# Shaping a minibinder against a Rotaria ADP-ribosyltransferase

A tryptophan lies between an exposed strand and a helix rich in hydrophobic side chains on the target, the NAD(P)(+)--arginine ADP-ribosyltransferase of Rotaria socialis. A 64-residue minibinder is modelled against this site. All structures and outcomes here are computed predictions, untested by experiment.

Target sequence: MEFFMRRDELKQRAYTGIAYRGITLSINELDIYKRAVRNESKGVLNFKSFSSASRDPMIALRFATKYPPKENEKIVLFIFEIYAATPTVFSIENISYFPHEREVLILPGSLFIIDSVEENLSMNITTVHLTHWEVPVPFLTKIHQTFRCGKRRFLS

Starting binder: SFAARVAANRAEFRAIAEEYGADFEESDDGETVTLTIRDDDGRIHIVTLPLDPDESIFNYKELN

Predicted structure:
Amino acid sequence: MEFFMRRDELKQRAYTGIAYRGITLSINELDIYKRAVRNESKGVLNFKSFSSASRDPMIALRFATKYPPKENEKIVLFIFEIYAATPTVFSIENISYFPHEREVLILPGSLFIIDSVEENLSMNITTVHLTHWEVPVPFLTKIHQTFRCGKRRFLS
Amino acid sequence: SFAARVAANRAEFRAIAEEYGADFEESDDGETVTLTIRDDDGRIHIVTLPLDPDESIFNYKELN
């Protein structure tokens, strides 16, 4: 049962490869990603909740287009590139109740460099290319832990 | 409150900066903090963090 699976059981299912997630973003939300790629510094995305992605881009797009976007929204395809096994990204295709979705689960606290934001005018789809990023020094590990968990420590 | 969550983030980032001997600077608009540290190999790490706890994107730069 998926909701009873422990983190140590997930280690065996670490995923490397490409995964896709289709969503709608407001124009203002999308602009945040666009600004992140324009800096000389790297924009790093921290996922603060579970994210379900697919190995199949067409499945990801189907979910993004299930409902027509509102006036102020764009259809966005996130493209996740995971080079090496990590404790936060797993393929659950063979244990999912919906194996045809070819699901890749991305846990909270996963970090991704925002490489590019590209608009496909002919398809009216915006793609956001993300590369998994391992924190390179202990100083950043502490910041990552605080940034990942700070919201949960203060209920207001 | 939102303000209390922002203050908690600022305090936590300041505490981390003190622990690791990093420079701690707030932006002029009060929306971000920047931590700068030189590691043992001489590389400079610059991290710009949003104080808004609902923001998901921070900036990182490495020099040298």
């Amino acid at each position: 049962m998926e909701f009873f699976m422990r983190r140590d059981e997930l280690k065996q299912r670490a995923y490397t490869g490409i995964a896709y997630r289709g969503i709608t973003l407001s124009i203002n939300e999308l602009d945040i990603y666009k600004r992140a790629v324009r800096n000389e510094s790297k924009g790093v995305l921290n996922f603060k909740s579970f994210s379900s992605a697919s190995r199949d881009p067409m499945i990801a797009l189907r979910f993004a287009t299930k409902y027509p976007p509102k006036e102020n929204e764009k259809i966005v395809l996130f493209i996740f590139e995971i080079y090496a096994a990590t404790p936060t990204v797993f393929s659950i295709e063979n244990i999912s109740y919906f194996p045809h979705e070819r699901e890749v689960l991305i846990l909270p606290g996963s970090l991704f460099i925002i490489d590019s934001v590209e608009e496909n005018l002919s398809m009216n789809i915006t793609t956001v290319h993300l590369t998994h990023w391992e924190v390179p020094v202990p100083f950043l590990t502490k910041i990552h832990q605080t940034f990942r968990c700070g919201k949960r420590r203060f209920l207001s | 409150s939102f303000a209390a969550r922002v203050a908690a983030n600022r305090a936590e980032f300041r505490a981390i900066a003190e622990e690791y001997g990093a420079d701690f600077e707030e932006s002029d608009d009060g929306e971000t903090v920047t931590l700068t540290i030189r590691d043992d190999d001489g590389r400079i790490h610059i991290v710009t963090l949003p104080l808004d706890p609902d923001e998901s994107i921070f900036n990182y730069k490495e020099l040298n």

The binder's fourth strand pairs with the target strand around Val44, while its first helix and middle strands cover the target helix running from Pro138 to Phe147. Each variant is made from, and compared with, the current lead, which at first is the starting binder.

## Ile57 to Ala

What happens when Ile57, in the binder's fourth strand, shrinks to Ala? The variant comes out behind in the prediction. Isoleucine nestles among the target's Tyr33, Ala36, Gly43, Leu45 and Ile114, whereas with alanine the binder cannot be placed reliably. A methyl group is probably too small for this largely hydrophobic pocket.

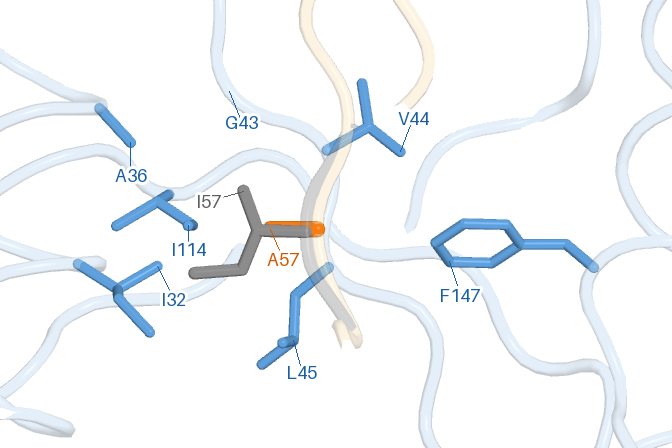
Ile57 to Ala, with the old side chain gray, the new one orange, and target residues including Ala36, Leu45 and Ile114 blue. Each close-up shows one of several predicted models, with close polar atoms joined by dashes; the discussion ignores those that don't recur across predictions.

## Tyr60 to Phe

Does changing Tyr60 to Phe, further along that strand, matter? The two designs come out level. Either ring rests against the target's Trp133 and Leu140, and the backbone hydrogen bond to its Lys42 persists, so the hydroxyl appears dispensable.

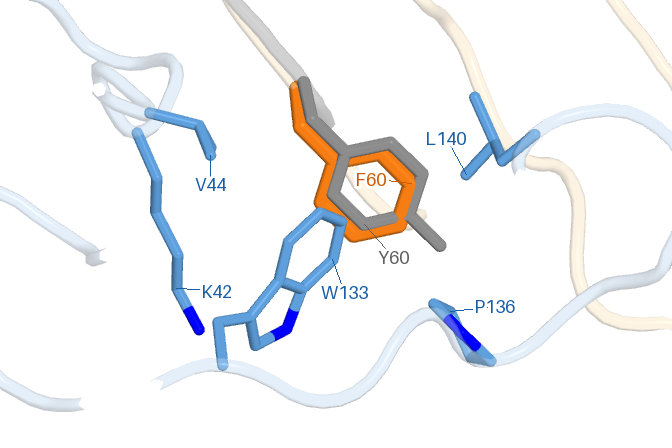
Tyr60 to Phe beside target Lys42, Trp133 and Leu140.

## Ile16 to Val

How does Ile16 to Val fare in the binder's first helix? The prediction is essentially unchanged. Valine is a carbon shorter but still reaches the target's Lys142 and Ile143, which may be all this position needs.

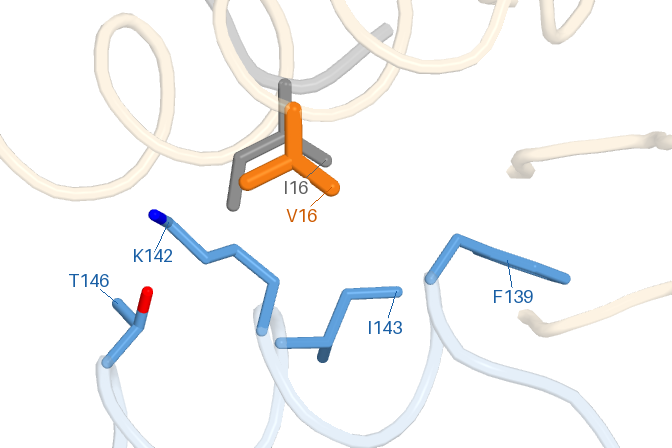
Ile16 to Val near target Lys142 and Ile143.

## Val47 to Arg, Pro50 to Asn and Asp54 to Thr

What follows from combining Val47 to Arg, Pro50 to Asn and Asp54 to Thr? This variant comes out far behind in the prediction, with no dependable placement. In the current lead, Val47 and Pro50 of the third strand touch the target's Leu140 and Phe147 respectively, while loop residue Asp54 grazes its Lys48. Forcing a charged arginine against leucine is a plausible cause, but the mutations are not tested separately.

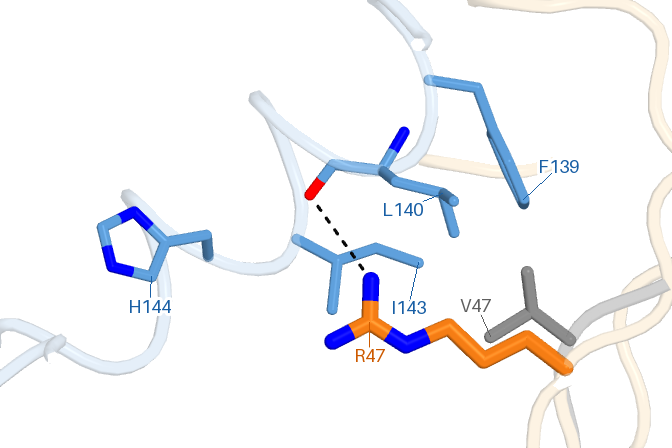
Val47 to Arg near target Phe139, Leu140 and Ile143.

## Ser56 to Asp, Phe58 to Ala and Tyr60 to Trp

And Ser56 to Asp, Phe58 to Ala and Tyr60 to Trp, in and just before the fourth strand? Together they come out behind, and the modelled arrangement is uncertain. The original residues all hydrogen-bond to the target's backbone, and Phe58 also lies against its Val44, Leu111, Trp133 and Phe147. Losing that ring could leave a cavity, though the bulkier tryptophan might also fit poorly.

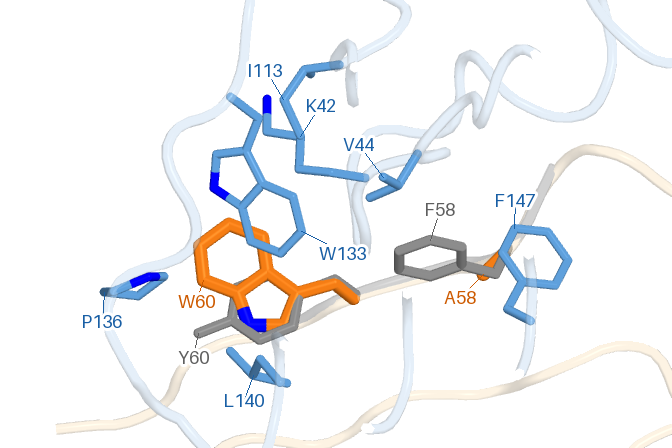
Tyr60 to Trp and Phe58 to Ala with target Val44, Trp133, Leu140 and Phe147.

## Tyr20 to Asn

What does Tyr20 to Asn do in the first helix? It leaves the design level with the current lead. Tyrosine touches the target's Phe139 and Lys142, while the smaller, polar asparagine keeps only Phe139. A large ring seems optional here.

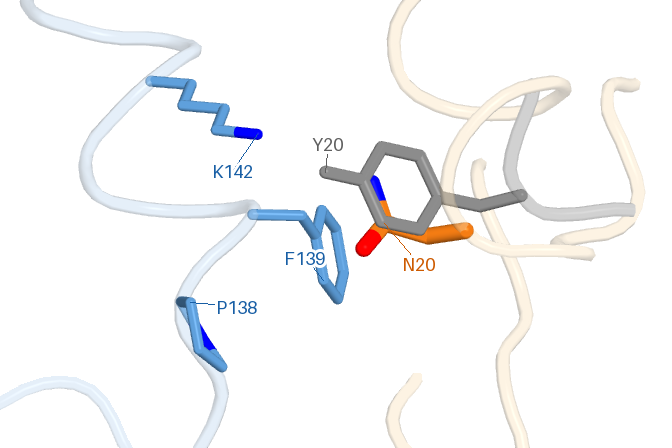
Tyr20 to Asn beside target Pro138, Phe139 and Lys142.

## Ser56 to Asp

How does Ser56 to Asp behave alone? It comes out neither ahead nor behind. This loop residue bonds to the target's Asn46 backbone to backbone, which aspartate does equally well. The earlier setback involving this mutation therefore more likely arises at binder position 58, 60 or both.

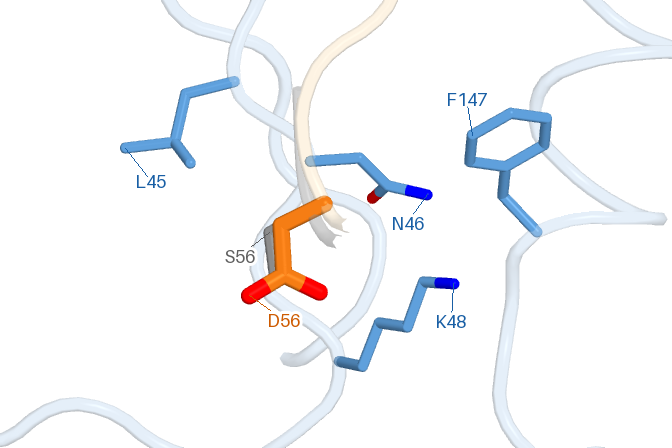
Ser56 to Asp near target Asn46 and Lys48.

## Tyr20 to His

What about a different ring in the first helix, Tyr20 to His? The prediction is again about even. Like asparagine, histidine keeps the target's Phe139 and gives up its Lys142, suggesting that this lysine contact adds little.

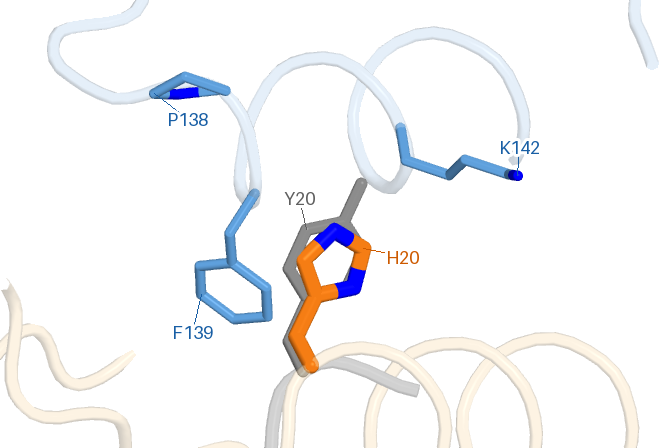
Tyr20 to His beside target Pro138, Phe139 and Lys142.

## Ala22 to Glu

Does adding a charge to a binder loop, Ala22 to Glu, shift the result? The variant comes out level. Neither residue contacts the target consistently, so the glutamate can probably stay in water.

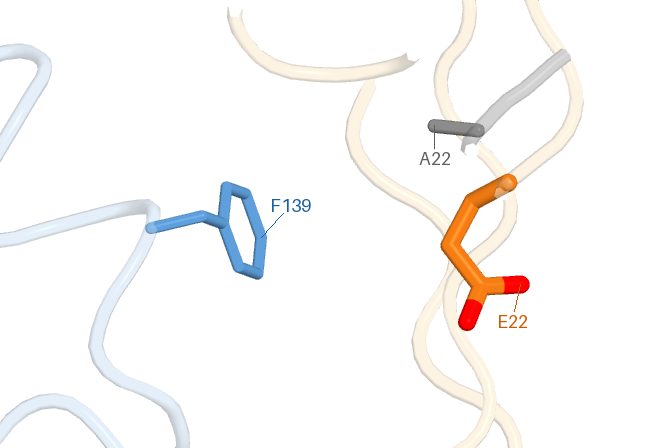
Ala22 to Glu with target Phe139.

## Glu12 to Arg

What comes of reversing a charge in the first helix, Glu12 to Arg? The variant comes out ahead in the prediction and becomes the current lead. Glutamate touches and hydrogen-bonds to the target's Thr146. Arginine instead bonds to the backbone of target Lys142 and Ile143 and leans on Phe147. Elsewhere, binder Phe58 picks up target Asn46, and binder Tyr60 picks up target Pro136. Backbone carbonyls near the end of a helix create a partial negative charge, which may suit glutamate poorly.

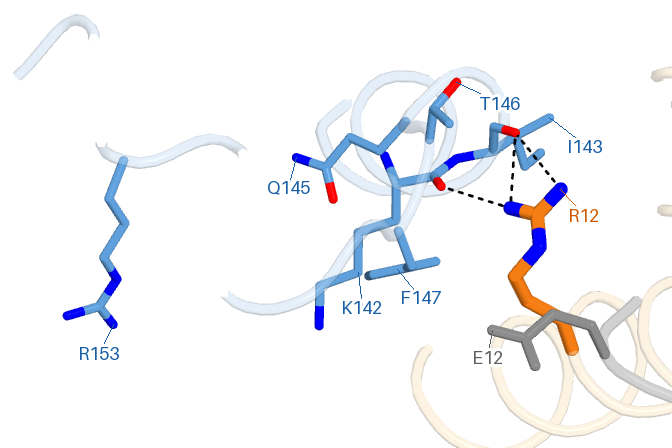
Glu12 to Arg among target Lys142, Ile143, Thr146 and Phe147.

## Tyr60 to Leu

How does the fourth strand respond to Tyr60 to Leu? The prediction puts it far behind. Leucine retains the backbone bond to target Lys42 and still touches Trp133 and Leu140, but loses Pro136. Binder Arg12 also loses its bond to target Ile143. Since phenylalanine is tolerated, a flat aromatic ring probably fits this surface better than a branched chain.

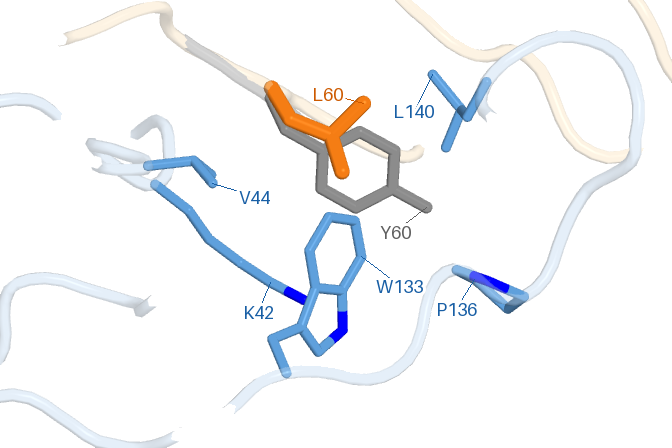
Tyr60 to Leu beside target Trp133, Pro136 and Leu140.

## Ser56 to Gly, Phe58 to Asn and Tyr60 to Met

Where do Ser56 to Gly, Phe58 to Asn and Tyr60 to Met leave the design? It comes out far behind, without a trustworthy position on the target. The rings that meet the target's Trp133 are gone, a polar amide replaces a hydrophobic group, and glycine may loosen the loop entering the strand. Any of these could contribute.

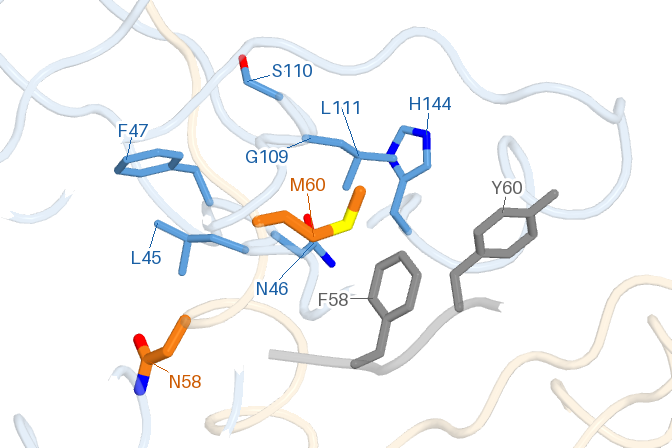
Tyr60 to Met and Phe58 to Asn, laid onto the earlier design's pose, with target Leu45, Asn46 and Leu111.

## Asn59 to Tyr

What is the effect of Asn59 to Tyr, in the middle of the fourth strand? This variant comes out ahead and takes over as the current lead, keeping Arg12. Asparagine only brushes the target's Ser41, Lys42 and Gly43, whereas tyrosine settles against its Ala36, Asn39, Ser41 and Gly43. These mostly small residues seem to leave a shallow shelf that a broad ring can cover.

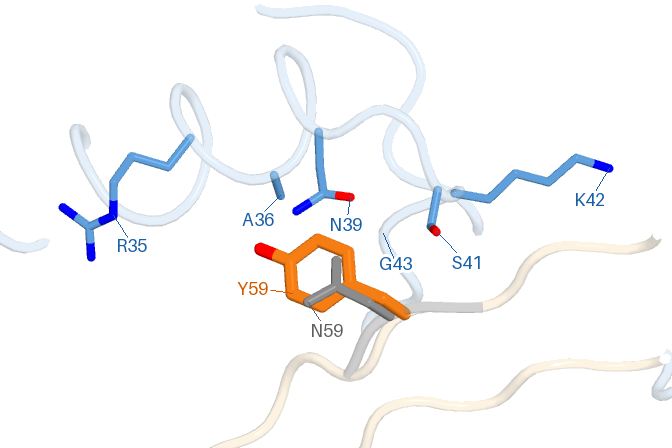
Asn59 to Tyr with target Ala36, Asn39, Ser41 and Gly43.

## Asn9 to Gln, Ile37 to Ala and Asp41 to Glu

How do Asn9 to Gln, Ile37 to Ala and Asp41 to Glu fare together? They come out ahead in the prediction, and all three join the current lead. Binder positions 9, in the helix, and 41, in a loop, make no lasting target contact before or after. Position 37, in the second strand, touches target Phe139 either way.

Elsewhere, binder Arg12 gains target Thr146 and binder Phe58 gains target Phe147. The binder also loses Arg12's bond to target Ile143, Glu19's salt bridge to target Lys142 and Ile57's contact with target Gly43. These mixed shifts do not explain the gain, and no single mutation can be credited.

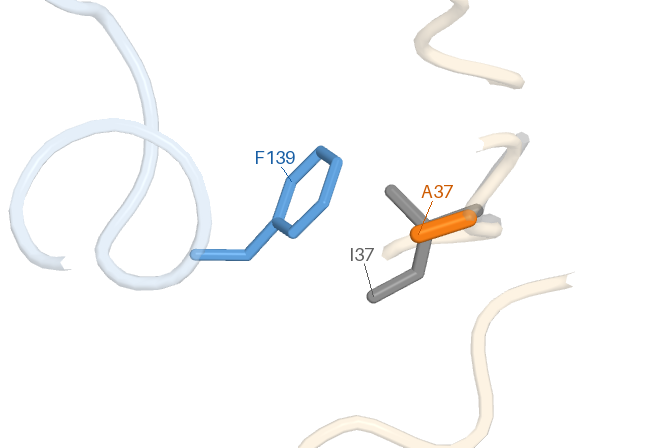
Ile37 to Ala beside target Phe139.

## Arg5 to Ala

Does Arg5 to Ala, early in the first helix, make a difference? The result is level with the current lead. Neither side chain holds a contact with the target, and small shifts elsewhere, such as binder Pro50 meeting target Phe147, bring no net change.

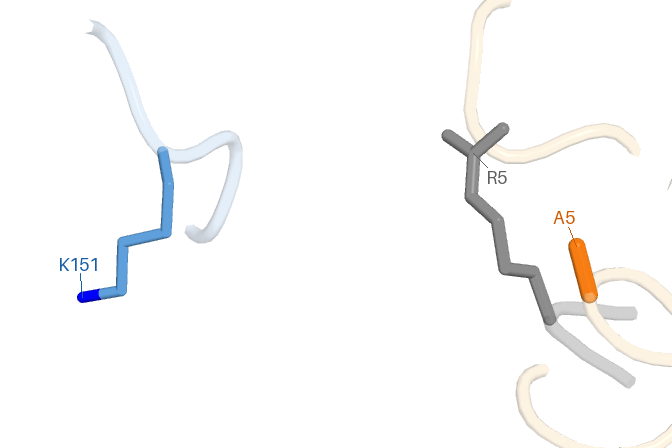
Arg5 to Ala with target Lys151.

## Tyr59 to Lys

What happens with Tyr59 to Lys in the fourth strand? The design falls far behind in the prediction. Lysine keeps the target's Ser41 and Gly43 but misses its Ala36 and Asn39. Like asparagine, it probably lacks the breadth to cover this shelf, and its charge may be unwelcome near the target's Arg35 and Lys42.

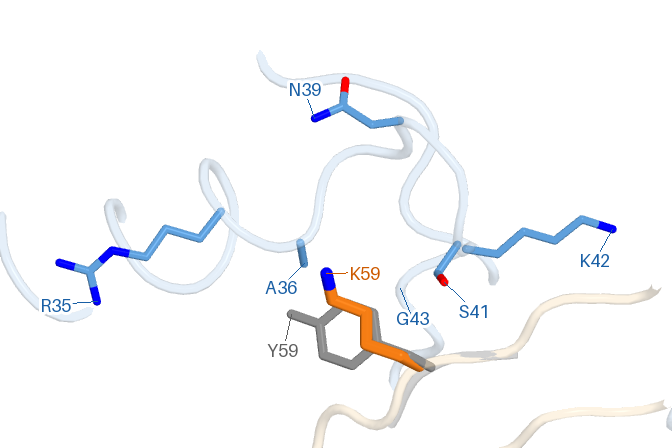
Tyr59 to Lys with target Arg35, Ala36, Asn39 and Ser41.

## Ile16 to Tyr

How does a larger helix residue, Ile16 to Tyr, compare? It comes out about even. Tyrosine keeps the target's Lys142 and Ile143, adds its Phe139 and Thr146, and hydrogen-bonds to the backbone of Phe139 and Ile143. Meanwhile binder Tyr20 loses target Pro138 and Lys142, so gains and losses may cancel.

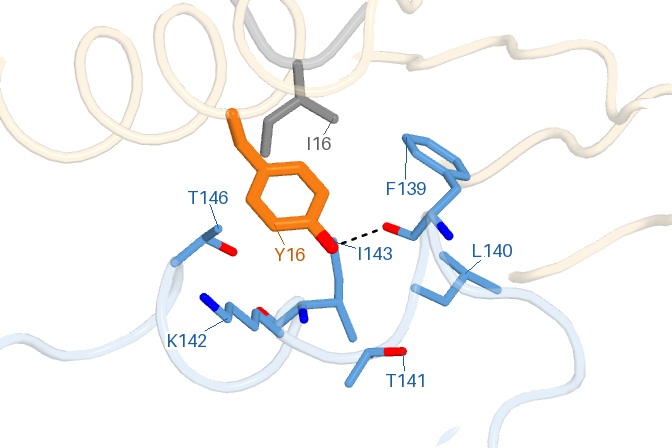
Ile16 to Tyr among target Phe139, Lys142, Ile143 and Thr146.

## Arg12 to Asn

What if the first helix loses a charge through Arg12 to Asn? The prediction barely moves. In the current lead, arginine simply rests on the target's Thr146, and asparagine does the same. A positive charge appears unnecessary in this setting.

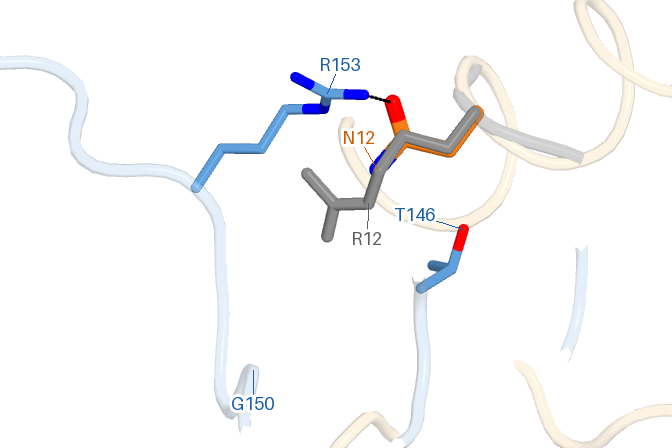
Arg12 to Asn near target Thr146, Gly150 and Arg153.

## Arg12 to Ser

And a smaller residue there, Arg12 to Ser? This too comes out level, although serine only skims the target's Thr146. Binder Phe13 now meets that threonine, as it does in the asparagine variant, and may compensate. Arginine's earlier gain may owe something to removing glutamate, though the current lead has changed since that comparison.

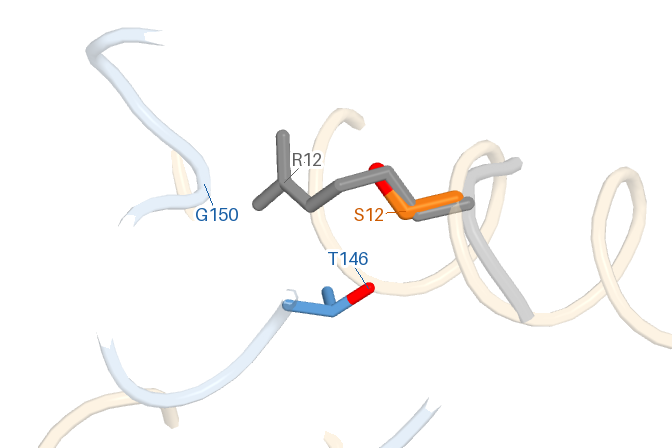
Arg12 to Ser near target Thr146 and Gly150.

## The resulting design and what the target favors

The best design carries Asn9 to Gln, Glu12 to Arg, Ile37 to Ala, Asp41 to Glu and Asn59 to Tyr. It comes out far ahead of the starting binder in the prediction, with a confidently modelled interface.

Final binder: SFAARVAAQRARFRAIAEEYGADFEESDDGETVTLTARDDEGRIHIVTLPLDPDESIFYYKELN

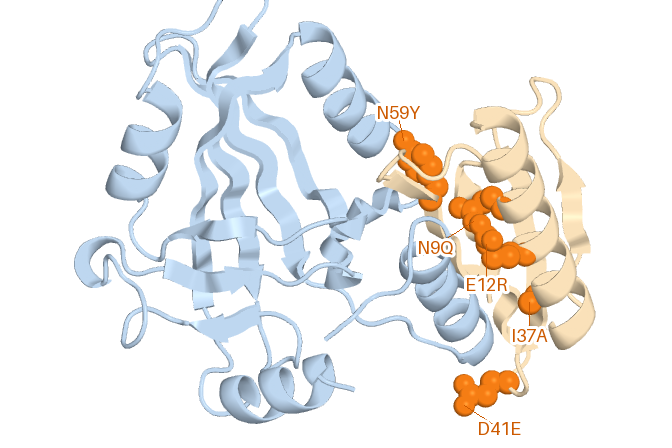
The final complex, with the target pale blue, the binder pale orange and side chains that differ from the start as orange spheres.

The predictions favor a binder strand and adjoining loop that pair with the backbone of the target's Lys42, Val44 and Asn46. Along that strand they favor a sizeable hydrophobic residue at binder position 57, a broad ring such as tyrosine at 59, and tyrosine or phenylalanine at 60 against the target's Trp133. Binder Phe58 also looks central, although it is only ever changed alongside other residues.

Against the target helix, the modelled interface uses a hydrophobic face that includes the binder's Leu35, Val47 and Leu49. The binder's own helix is more forgiving: position 16 accepts valine or tyrosine, position 20 accepts smaller polar residues, and position 12 accepts arginine, asparagine or serine.

The predictions argue against alanine at binder position 57, lysine at 59, leucine at 60 and glutamate at 12. Less certainly, they also disfavor removing the ring at 58 or putting a charge at 47.